A site that mixes aromatic helix faces with a highly charged loop poses a chemical problem: a binder must bury nonpolar surface without stranding charges. Here the site belonged to a TetR-family transcriptional regulator from Rhodobacterales, and the binder was an antibody Fv. All structures and effects on binding came from computation, with no experiment behind them.

Target: MSQTPPKPHHHGDLRAALIRAGIDILQTDGFHGLSLRKCAARAGVSHAAPAHHFDGLAGLKGAIAHHGLTLFREAMVAASKDETDDLARLKGICRGYLNFVAARPALFRLMFGFESHEIEKAAREIDDAVAYDVLRAACAPFVRKDLPAPILEAQVWSLIHGYATLYLTGNFLRDVHALPEQEAFDQVMAALDRMVSL

Starting design: VH: DVQLQESGPGLVKPSQSLSLTCSVTGYSITNLYTDSWIRQFPGNKLEWMGYIMLFLGIAFNPSLKSRFSITRDTSKNQFFLKLNSVTTEDTATYYCTRGYLFLPPFAFWGQGTSVTVSS VL: DIQLTQTTSSLSASLGDRVTISCRASQDVNDYLNWYQQKPDGTVKLLIYYADFLASGVPSRFTASGSGRDYSLAISNLEQEDIATYFCQQDHERPWTFGGGTKLEIK

Backbone model:
Amino acid sequence: MSQTPPKPHHHGDLRAALIRAGIDILQTDGFHGLSLRKCAARAGVSHAAPAHHFDGLAGLKGAIAHHGLTLFREAMVAASKDETDDLARLKGICRGYLNFVAARPALFRLMFGFESHEIEKAAREIDDAVAYDVLRAACAPFVRKDLPAPILEAQVWSLIHGYATLYLTGNFLRDVHALPEQEAFDQVMAALDRMVSL
Amino acid sequence: DVQLQESGPGLVKPSQSLSLTCSVTGYSITNLYTDSWIRQFPGNKLEWMGYIMLFLGIAFNPSLKSRFSITRDTSKNQFFLKLNSVTTEDTATYYCTRGYLFLPPFAFWGQGTSVTVSS
Amino acid sequence: DIQLTQTTSSLSASLGDRVTISCRASQDVNDYLNWYQQKPDGTVKLLIYYADFLASGVPSRFTASGSGRDYSLAISNLEQEDIATYFCQQDHERPWTFGGGTKLEIK
Repeated sequence: MSQTPPKPHHHGDLRAALIRAGIDILQTDGFHGLSLRKCAARAGVSHAAPAHHFDGLAGLKGAIAHHGLTLFREAMVAASKDETDDLARLKGICRGYLNFVAARPALFRLMFGFESHEIEKAAREIDDAVAYDVLRAACAPFVRKDLPAPILEAQVWSLIHGYATLYLTGNFLRDVHALPEQEAFDQVMAALDRMVSL
Repeated sequence: DVQLQESGPGLVKPSQSLSLTCSVTGYSITNLYTDSWIRQFPGNKLEWMGYIMLFLGIAFNPSLKSRFSITRDTSKNQFFLKLNSVTTEDTATYYCTRGYLFLPPFAFWGQGTSVTVSS
Repeated sequence: DIQLTQTTSSLSASLGDRVTISCRASQDVNDYLNWYQQKPDGTVKLLIYYADFLASGVPSRFTASGSGRDYSLAISNLEQEDIATYFCQQDHERPWTFGGGTKLEIK
């Protein structure tokens, strides 16, 4: 049995706790409710603690947005991982995209910069786990000479991004055509069948 | 036409920090950019230093470790490099570049700015 | 890291010639291979992206081909303005990397 005294573990745990507090504040109070002071209070730490981890509010926003990229990628993977059909998997990526946007609209807006202000550098660790890599992998089975990867990726992204942003302003198909949300999504994503077929 | 212009000091002393600004003009209003810094050493070797891209994703060359940071101010259409603890090995021409999502990352290049690290 | 090798560091040709510049990757880059032209004054522009797509405003005498690990850039009917160094670059896997360059001179 190896017995060593417990080490202080404030830095990693505290930084993550402040980021989680920020995400919670975005969820409850929206973009304008976010502040270093509120994050410290929500995390149960001193007012001075955020200054040790973030370069002002912009640094905190950057760190929150950076963590949001991880949550975004995870939502897309979760919605697609059990699909064995390539087209079903690609549609699963799109479902995960929408699931994230619907669950966390304020975080999505921060990540996209719709209401963003100046945002400073993210965490020191290399973060290349981006939603784009997941999309690129999901598109790969459909790539061909007359549908090269960059074009297909742009088409798929444009479709789901357009739908998701319109969803945030009101589900147009539900509101105008009385379609249930799942059916409206399925009808719009059916365009993918045509995009990937000859 | 999109145009990029680097600005900053041409001479930096060892152990100091290098700060450069890229100003972008001729541009549409969007946040779908991939903004990068690339440097070219004496002897012509090119090195990608890092990017900031859609959804505020940041990545950088592991060779730069914790010394490098990149930030962006979309309201000014500018992005920035900071490189800490420079040595003579950081002497290079520094280029800023802009790409769009789904296109090559270095579609548009600045003119380059020469930086010498010397006592 | 993916290394890109341009085995010819310098080459000399006459006006009107056709030249070919090679780039070999240390592993498959799945067509995520781009080509750049650097003029003697240091200015750089994109020529080719995604293996063989011609960038906007680039003359059709520039062409490219390749797949997997082996890629090439061809320049037909060489003109004086083609005096430059040509670099390949991959964006398949981070860190994104460049070849060592091929300097083209015209006799």

Numbering is sequential along each chain. Binder residues carry VH or VL, and unprefixed residues are the target's. Each step was compared with the template, the best design up to then.

In the starting model, CDR-H2 and CDR-H3 met the aromatic patch around W157, while VL residues engaged R136, D133 and P148 to P150.

## Step 1: VH L56W + VL F53Y

VH L56, in CDR-H2, had only grazed L69, and VL F53, in CDR-L2, had rested on P148. With this pair, predicted binding improved, and the variant became the template. VH W56 settled among F72, Y97, A131, Y132, L135 and W157, with a backbone hydrogen bond to A131, while VL Y53 merely brushed P148. The indole plausibly filled hydrophobic space that leucine had left empty, though neither substitution was tested alone.

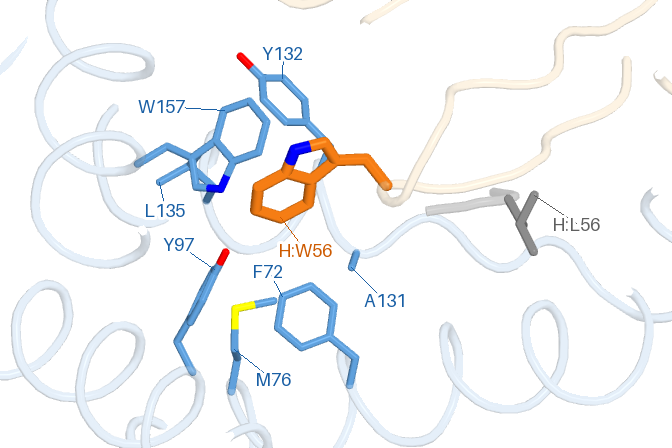
VH L56W near F72, Y132 and W157, with the old binder laid onto the new pose (old side chain gray, new orange, target blue). Throughout, dashed lines are the polar contacts of just the one model drawn; a bond that most other predictions lack is treated as absent in the text.

## Step 2: VH F55D + VL Y32H

VH F55, in CDR-H2, had contacted F72, Y97, F108, M111, F112 and W157. VL Y32, in CDR-L1, had hydrogen-bonded to R136 and E153. Our calculations indicated that the pair disfavored complex formation, so the template stood. VH D55 kept F112 and hydrogen-bonded to S116, while VL H32 lost the tyrosine's bonds. Either loss could have been responsible.

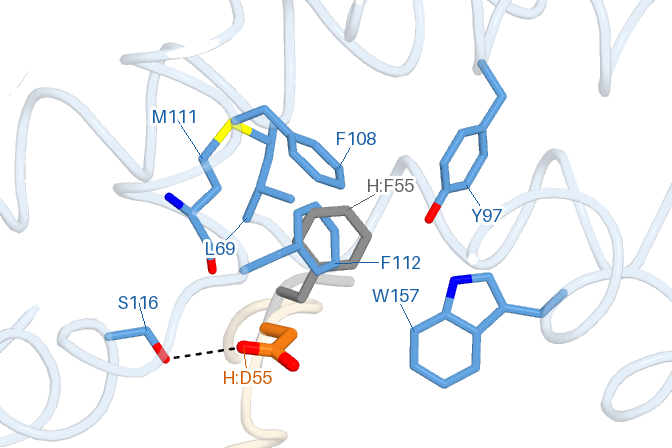
VH F55D beside F112, S116 and W157.

## Step 3: VH N31M + VH I58M

VH N31, in CDR-H1, had lacked a steady contact, and VH I58, in CDR-H2, had touched I119. Seemingly, predicted affinity was about the same, and the template was retained. Both methionines only skimmed the target, near G113 and I126 respectively, probably burying little.

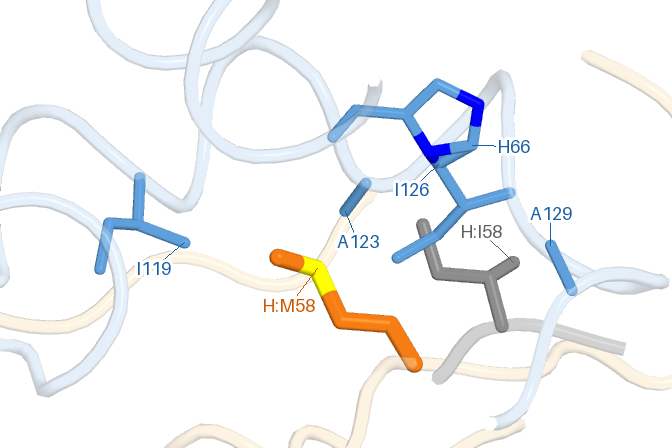
VH I58M near I119, A123 and I126.

## Step 4: VH F55M + VL Y32D

VH F55 had occupied the aromatic patch, and VL Y32 had linked R136 and E153. Modelled binding suffered, and the pair was dropped. The pose shifted, with VH M55 keeping most of the ring's neighbors and VL D32 forming a salt bridge to R136. That bridge apparently could not offset the losses, which included the bond to E153 and the contact of VH F102 with W157.

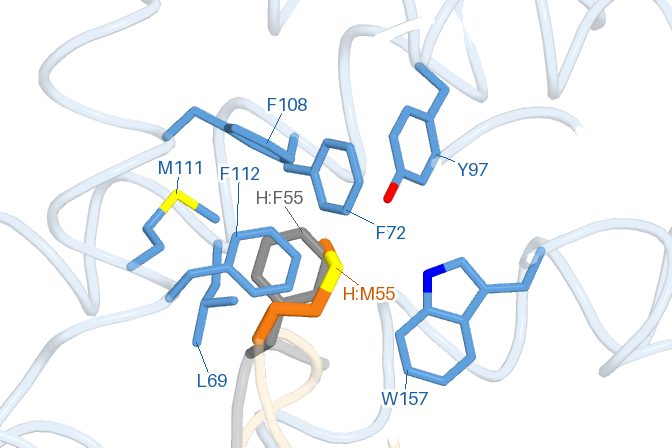
VH F55M among F72, F112 and W157.

## Step 5: VH F55Y + VH W56K

Both old rings had contacted F72, Y97 and W157. Our calculations indicated that these substitutions strongly disfavored complex formation, and the template stayed. The variant could not be placed reliably, so its contacts were unknown. Burying lysine's charge in place of an indole was a plausible cost.

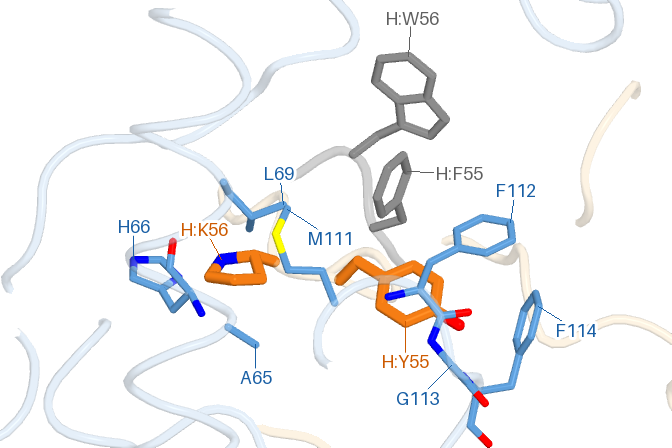
VH F55Y + VH W56K near L69, M111 and F112, with the variant laid onto the earlier design's pose.

## Step 6: VH L54N

VH L54, in CDR-H2, had brushed F114. The variant's computed affinity seemed to match the template's, and it was not adopted. VH N54 lay just within reach of W157, suggesting a peripheral position that tolerated polarity.

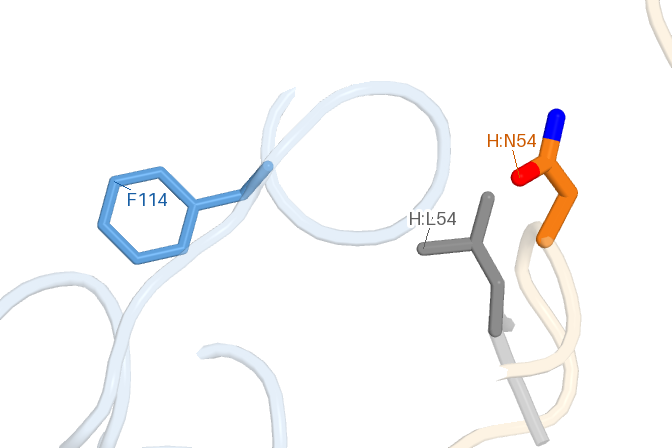
VH L54N near F114.

## Step 7: VH L101M + VH F102K

In CDR-H3, VH L101 had touched Y132 and W157, and VH F102 had covered E153, A154 and W157. Here predicted binding suffered badly, leaving the template unchanged. VH M101 kept only W157, and VH K102 lay against Y132 without pairing with E153. This helix face probably preferred nonpolar cover.

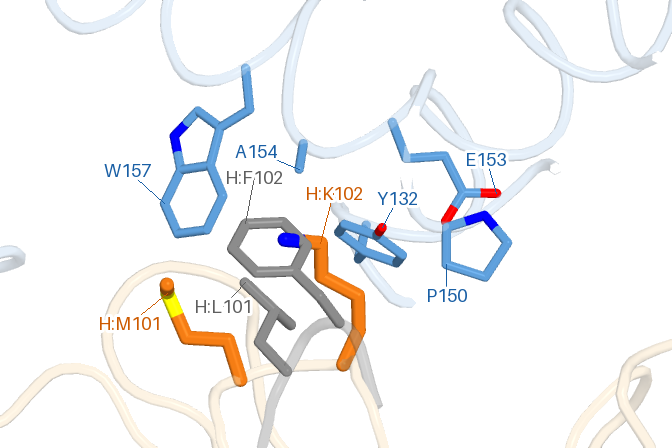
VH L101M + VH F102K beside Y132, E153 and W157.

## Step 8: VH F55Y

VH F55 had sat among F72, Y97, F108, M111, F112 and W157. Our calculations indicated that tyrosine favored complex formation, and it entered the template. In a shifted pose, VH Y55 contacted F112, S116 and W157, VH W56 gained F112, and VH I52 reached E120. A ring with a polar tip may have suited the patch's edge. In hindsight, this implicated VH W56K in step 5.

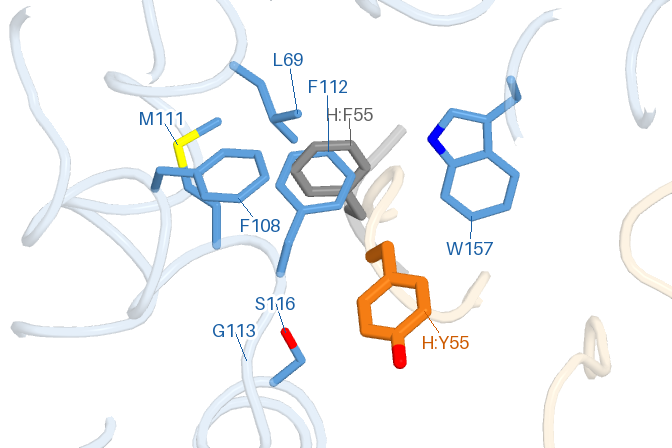
VH F55Y beside F112, S116 and W157.

## Step 9: VH L101D + VH F102Y

VH L101 had leaned on W157, and VH F102 on Y132, E153, A154 and W157. Predicted affinity was much lower than the template's, and the pair was discarded. VH D101 made no stable contact, while VH Y102 retained A154 and W157. A carboxylate beside the indole seemed the likelier culprit, although the effects were not separated.

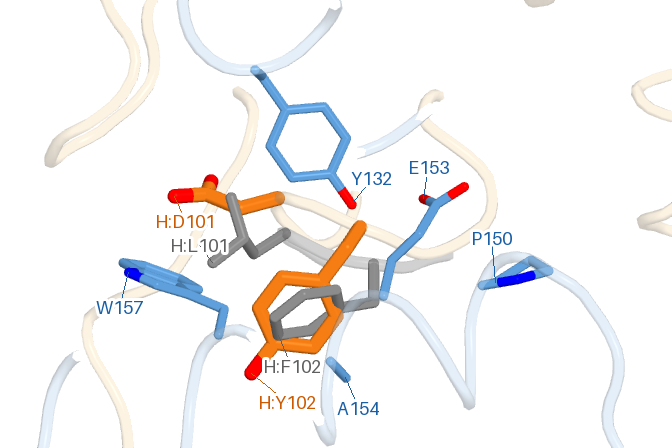
VH L101D + VH F102Y near Y132, A154 and W157.

## Step 10: VH Y33L + VH L54T

VH Y33, in CDR-H1, had made no lasting contact, and VH L54 had touched H117. With these substitutions, modelled binding improved, and both joined the template. VH L33 remained off the target, and VH T54 only grazed E120. The contacts did not explain the gain.

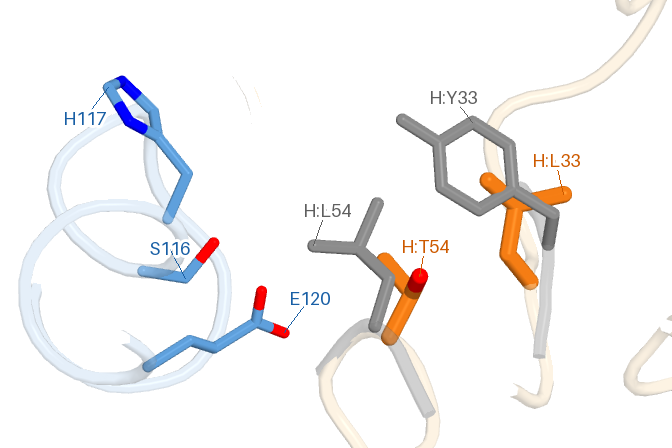
VH Y33L + VH L54T, with S116, H117 and E120.

## Step 11: VH F60I + VH F102D

VH F60, in CDR-H2, had rested on I126 and D127, and VH F102 on E153, A154 and W157. Our calculations indicated that the pair disfavored complex formation, and the template held. VH I60 moved to E125, and VH D102 made only glancing contact with P150 and I151. Losing either ring, or bringing an acid near E153, could have contributed.

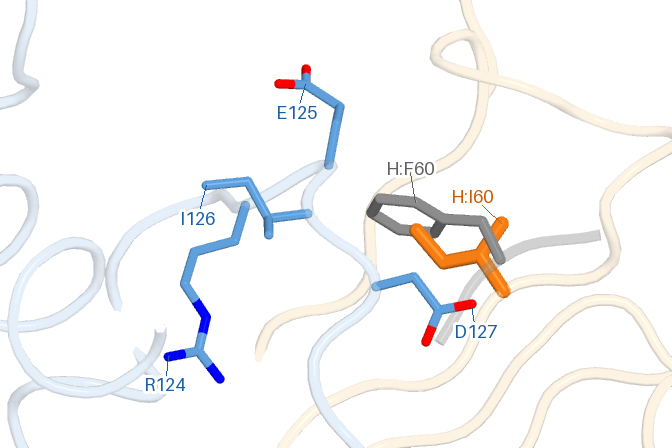
VH F60I beside E125, I126 and D127.

## Step 12: VH W56L + VH L101M

VH W56 had spanned F72, F112, A131, Y132 and W157, sharing the last two with VH L101. Seemingly, computed affinity was far lower, and neither substitution was kept. VH L56 held only Y132 and W157, and VH M101 only W157. Leucine was probably too small, consistent with step 1, though the methionine had also appeared in step 7's loss.

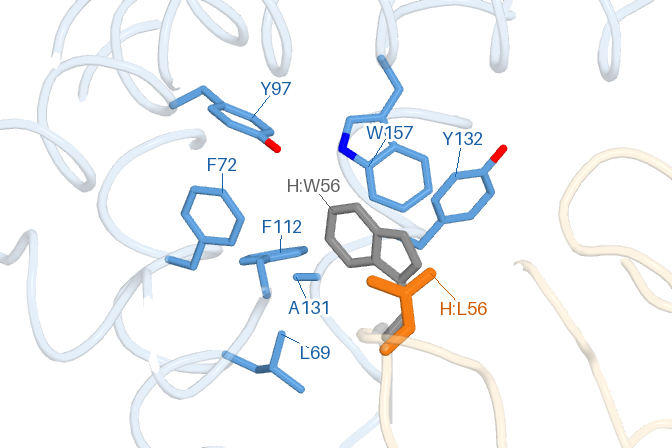
VH W56L among F72, F112, Y132 and W157.

## Step 13: VH I58T

VH I58 had touched R124 and made backbone hydrogen bonds with D128 and A129. Predicted binding was essentially unaffected, and the template remained. VH T58 only skimmed R124 and D127, so, as step 3 suggested, this position's contacts seemed dispensable.

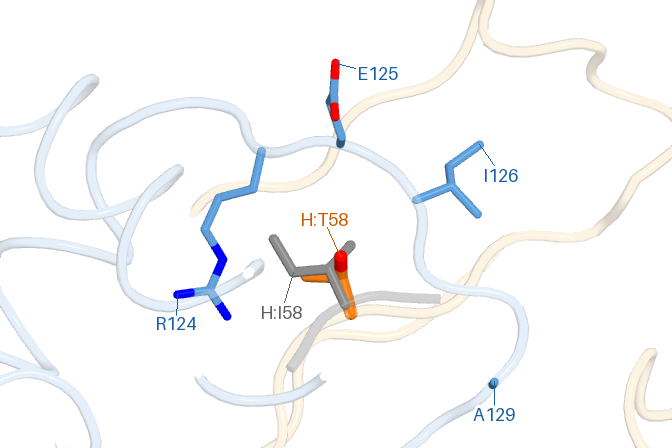
VH I58T near R124, I126 and A129.

## Step 14: VH Y55P + VH G57L

VH Y55 had contacted F112, S116 and W157, while VH G57, in CDR-H2, had lain lightly against L69 and A129. Our calculations indicated that the pair strongly disfavored complex formation, and it was set aside. The pose shifted, VH P55 kept only S116, and VH L57 met L69 and D127. VH W56 lost F72 and F112, perhaps because both substitutions restricted the loop's backbone.

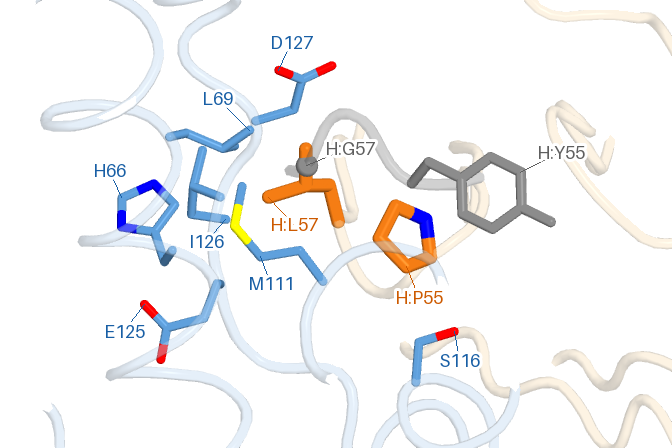
VH Y55P + VH G57L near L69, S116 and D127.

## Step 15: VH G57S + VL Y32L

VH G57 had grazed L69 and A129, and VL Y32 had bonded to R136 and E153. The variant's expected affinity fell far below that of the template, which was kept. VH S57 hydrogen-bonded to D128, but VL L32, lacking a hydroxyl, touched only P150. VL R94 also came near the like-charged R136. Weakened polar pairing may have been part of the cost.

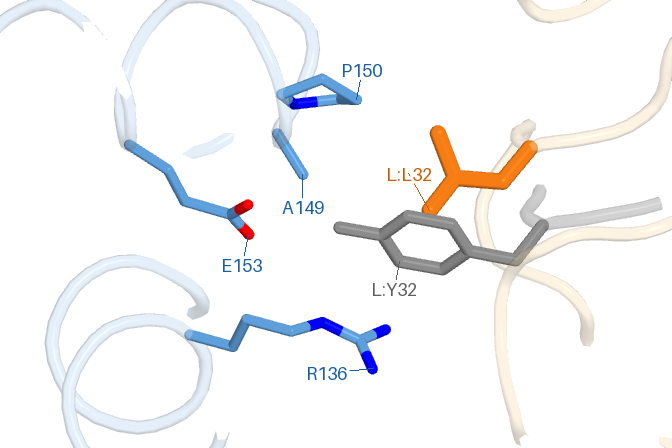
VL Y32L near R136, P150 and E153.

## Step 16: VH L32P + VH Y55K

VH L32, in CDR-H1, had touched W157, as had VH Y55 along with F112 and S116. Modelled binding suffered severely, and the template stood. VH P32 lost its contact, while VH K55 kept F112 and W157 and hydrogen-bonded to S116 and the backbone of F112 and G113. Those bonds may not have repaid the desolvation of lysine, or proline may have distorted CDR-H1.

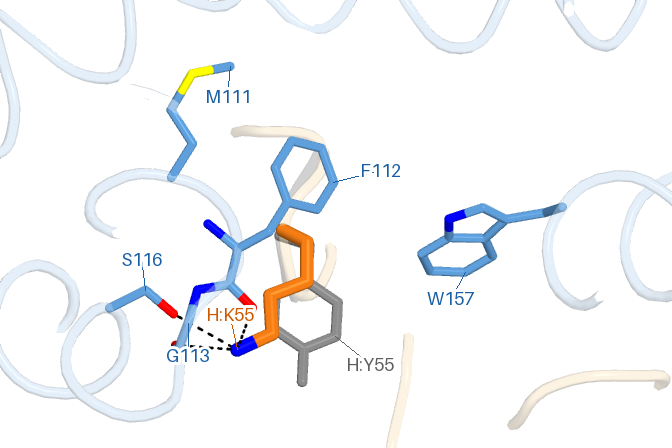
VH Y55K beside F112, G113, S116 and W157.

## Step 17: VH G57S + VH L103D

VH G57 had skirted L69 and A129, and VH L103, in CDR-H3, had rested on P150. Our calculations indicated that the pair strongly disfavored complex formation, so it was not carried forward. VH S57 brushed H66, L69 and D127, and VH D103 still touched P150. Contacts explained little, but the loop may have needed glycine's flexibility, or the acid may have been poorly solvated.

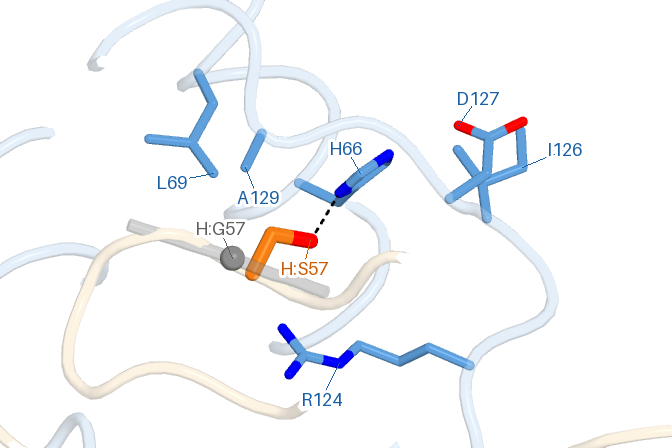
VH G57S near H66, L69 and D127.

## What the predictions favored

The best design came from step 10 and carried VH Y33L + VH L54T + VH F55Y + VH L56W + VL F53Y. Its interface was modelled with confidence, and its predicted binding was far better than at the start.

Final design: VH: DVQLQESGPGLVKPSQSLSLTCSVTGYSITNLLTDSWIRQFPGNKLEWMGYIMTYWGIAFNPSLKSRFSITRDTSKNQFFLKLNSVTTEDTATYYCTRGYLFLPPFAFWGQGTSVTVSS VL: DIQLTQTTSSLSASLGDRVTISCRASQDVNDYLNWYQQKPDGTVKLLIYYADYLASGVPSRFTASGSGRDYSLAISNLEQEDIATYFCQQDHERPWTFGGGTKLEIK

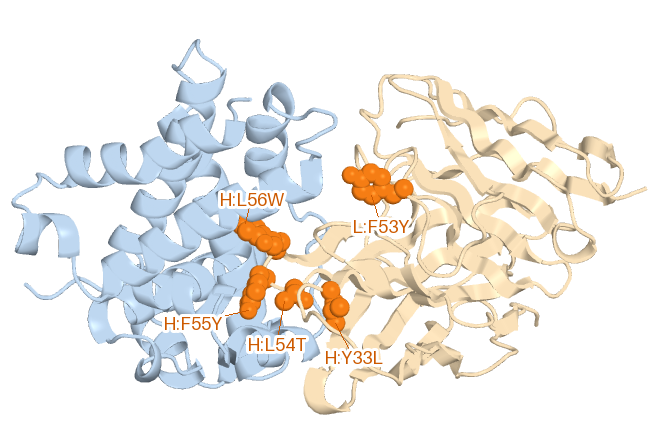
The final complex, with the target pale blue, the binder pale orange and side chains differing from the start as orange spheres.

The predictions favored aromatic and aliphatic cover around W157: tyrosine at VH 55 beside F112 and S116, tryptophan at VH 56 reaching F72 and Y132, and leucine and phenylalanine at VH 101 and 102. Polar groups completed the rim, with VL Y32 bonding to R136 and E153. Untested salt bridges joined VL R94 to D133, and framework VH R72 and VH D73 to E120 and K121. VH 54 and VH 58 tolerated small polar residues.

The predictions argued against charges at VH 55, 56 and 101 to 103, prolines at VH 32 or 55, and replacing VH G57 or VL Y32. Each of these warnings rested on paired substitutions, so individual blame remained an inference.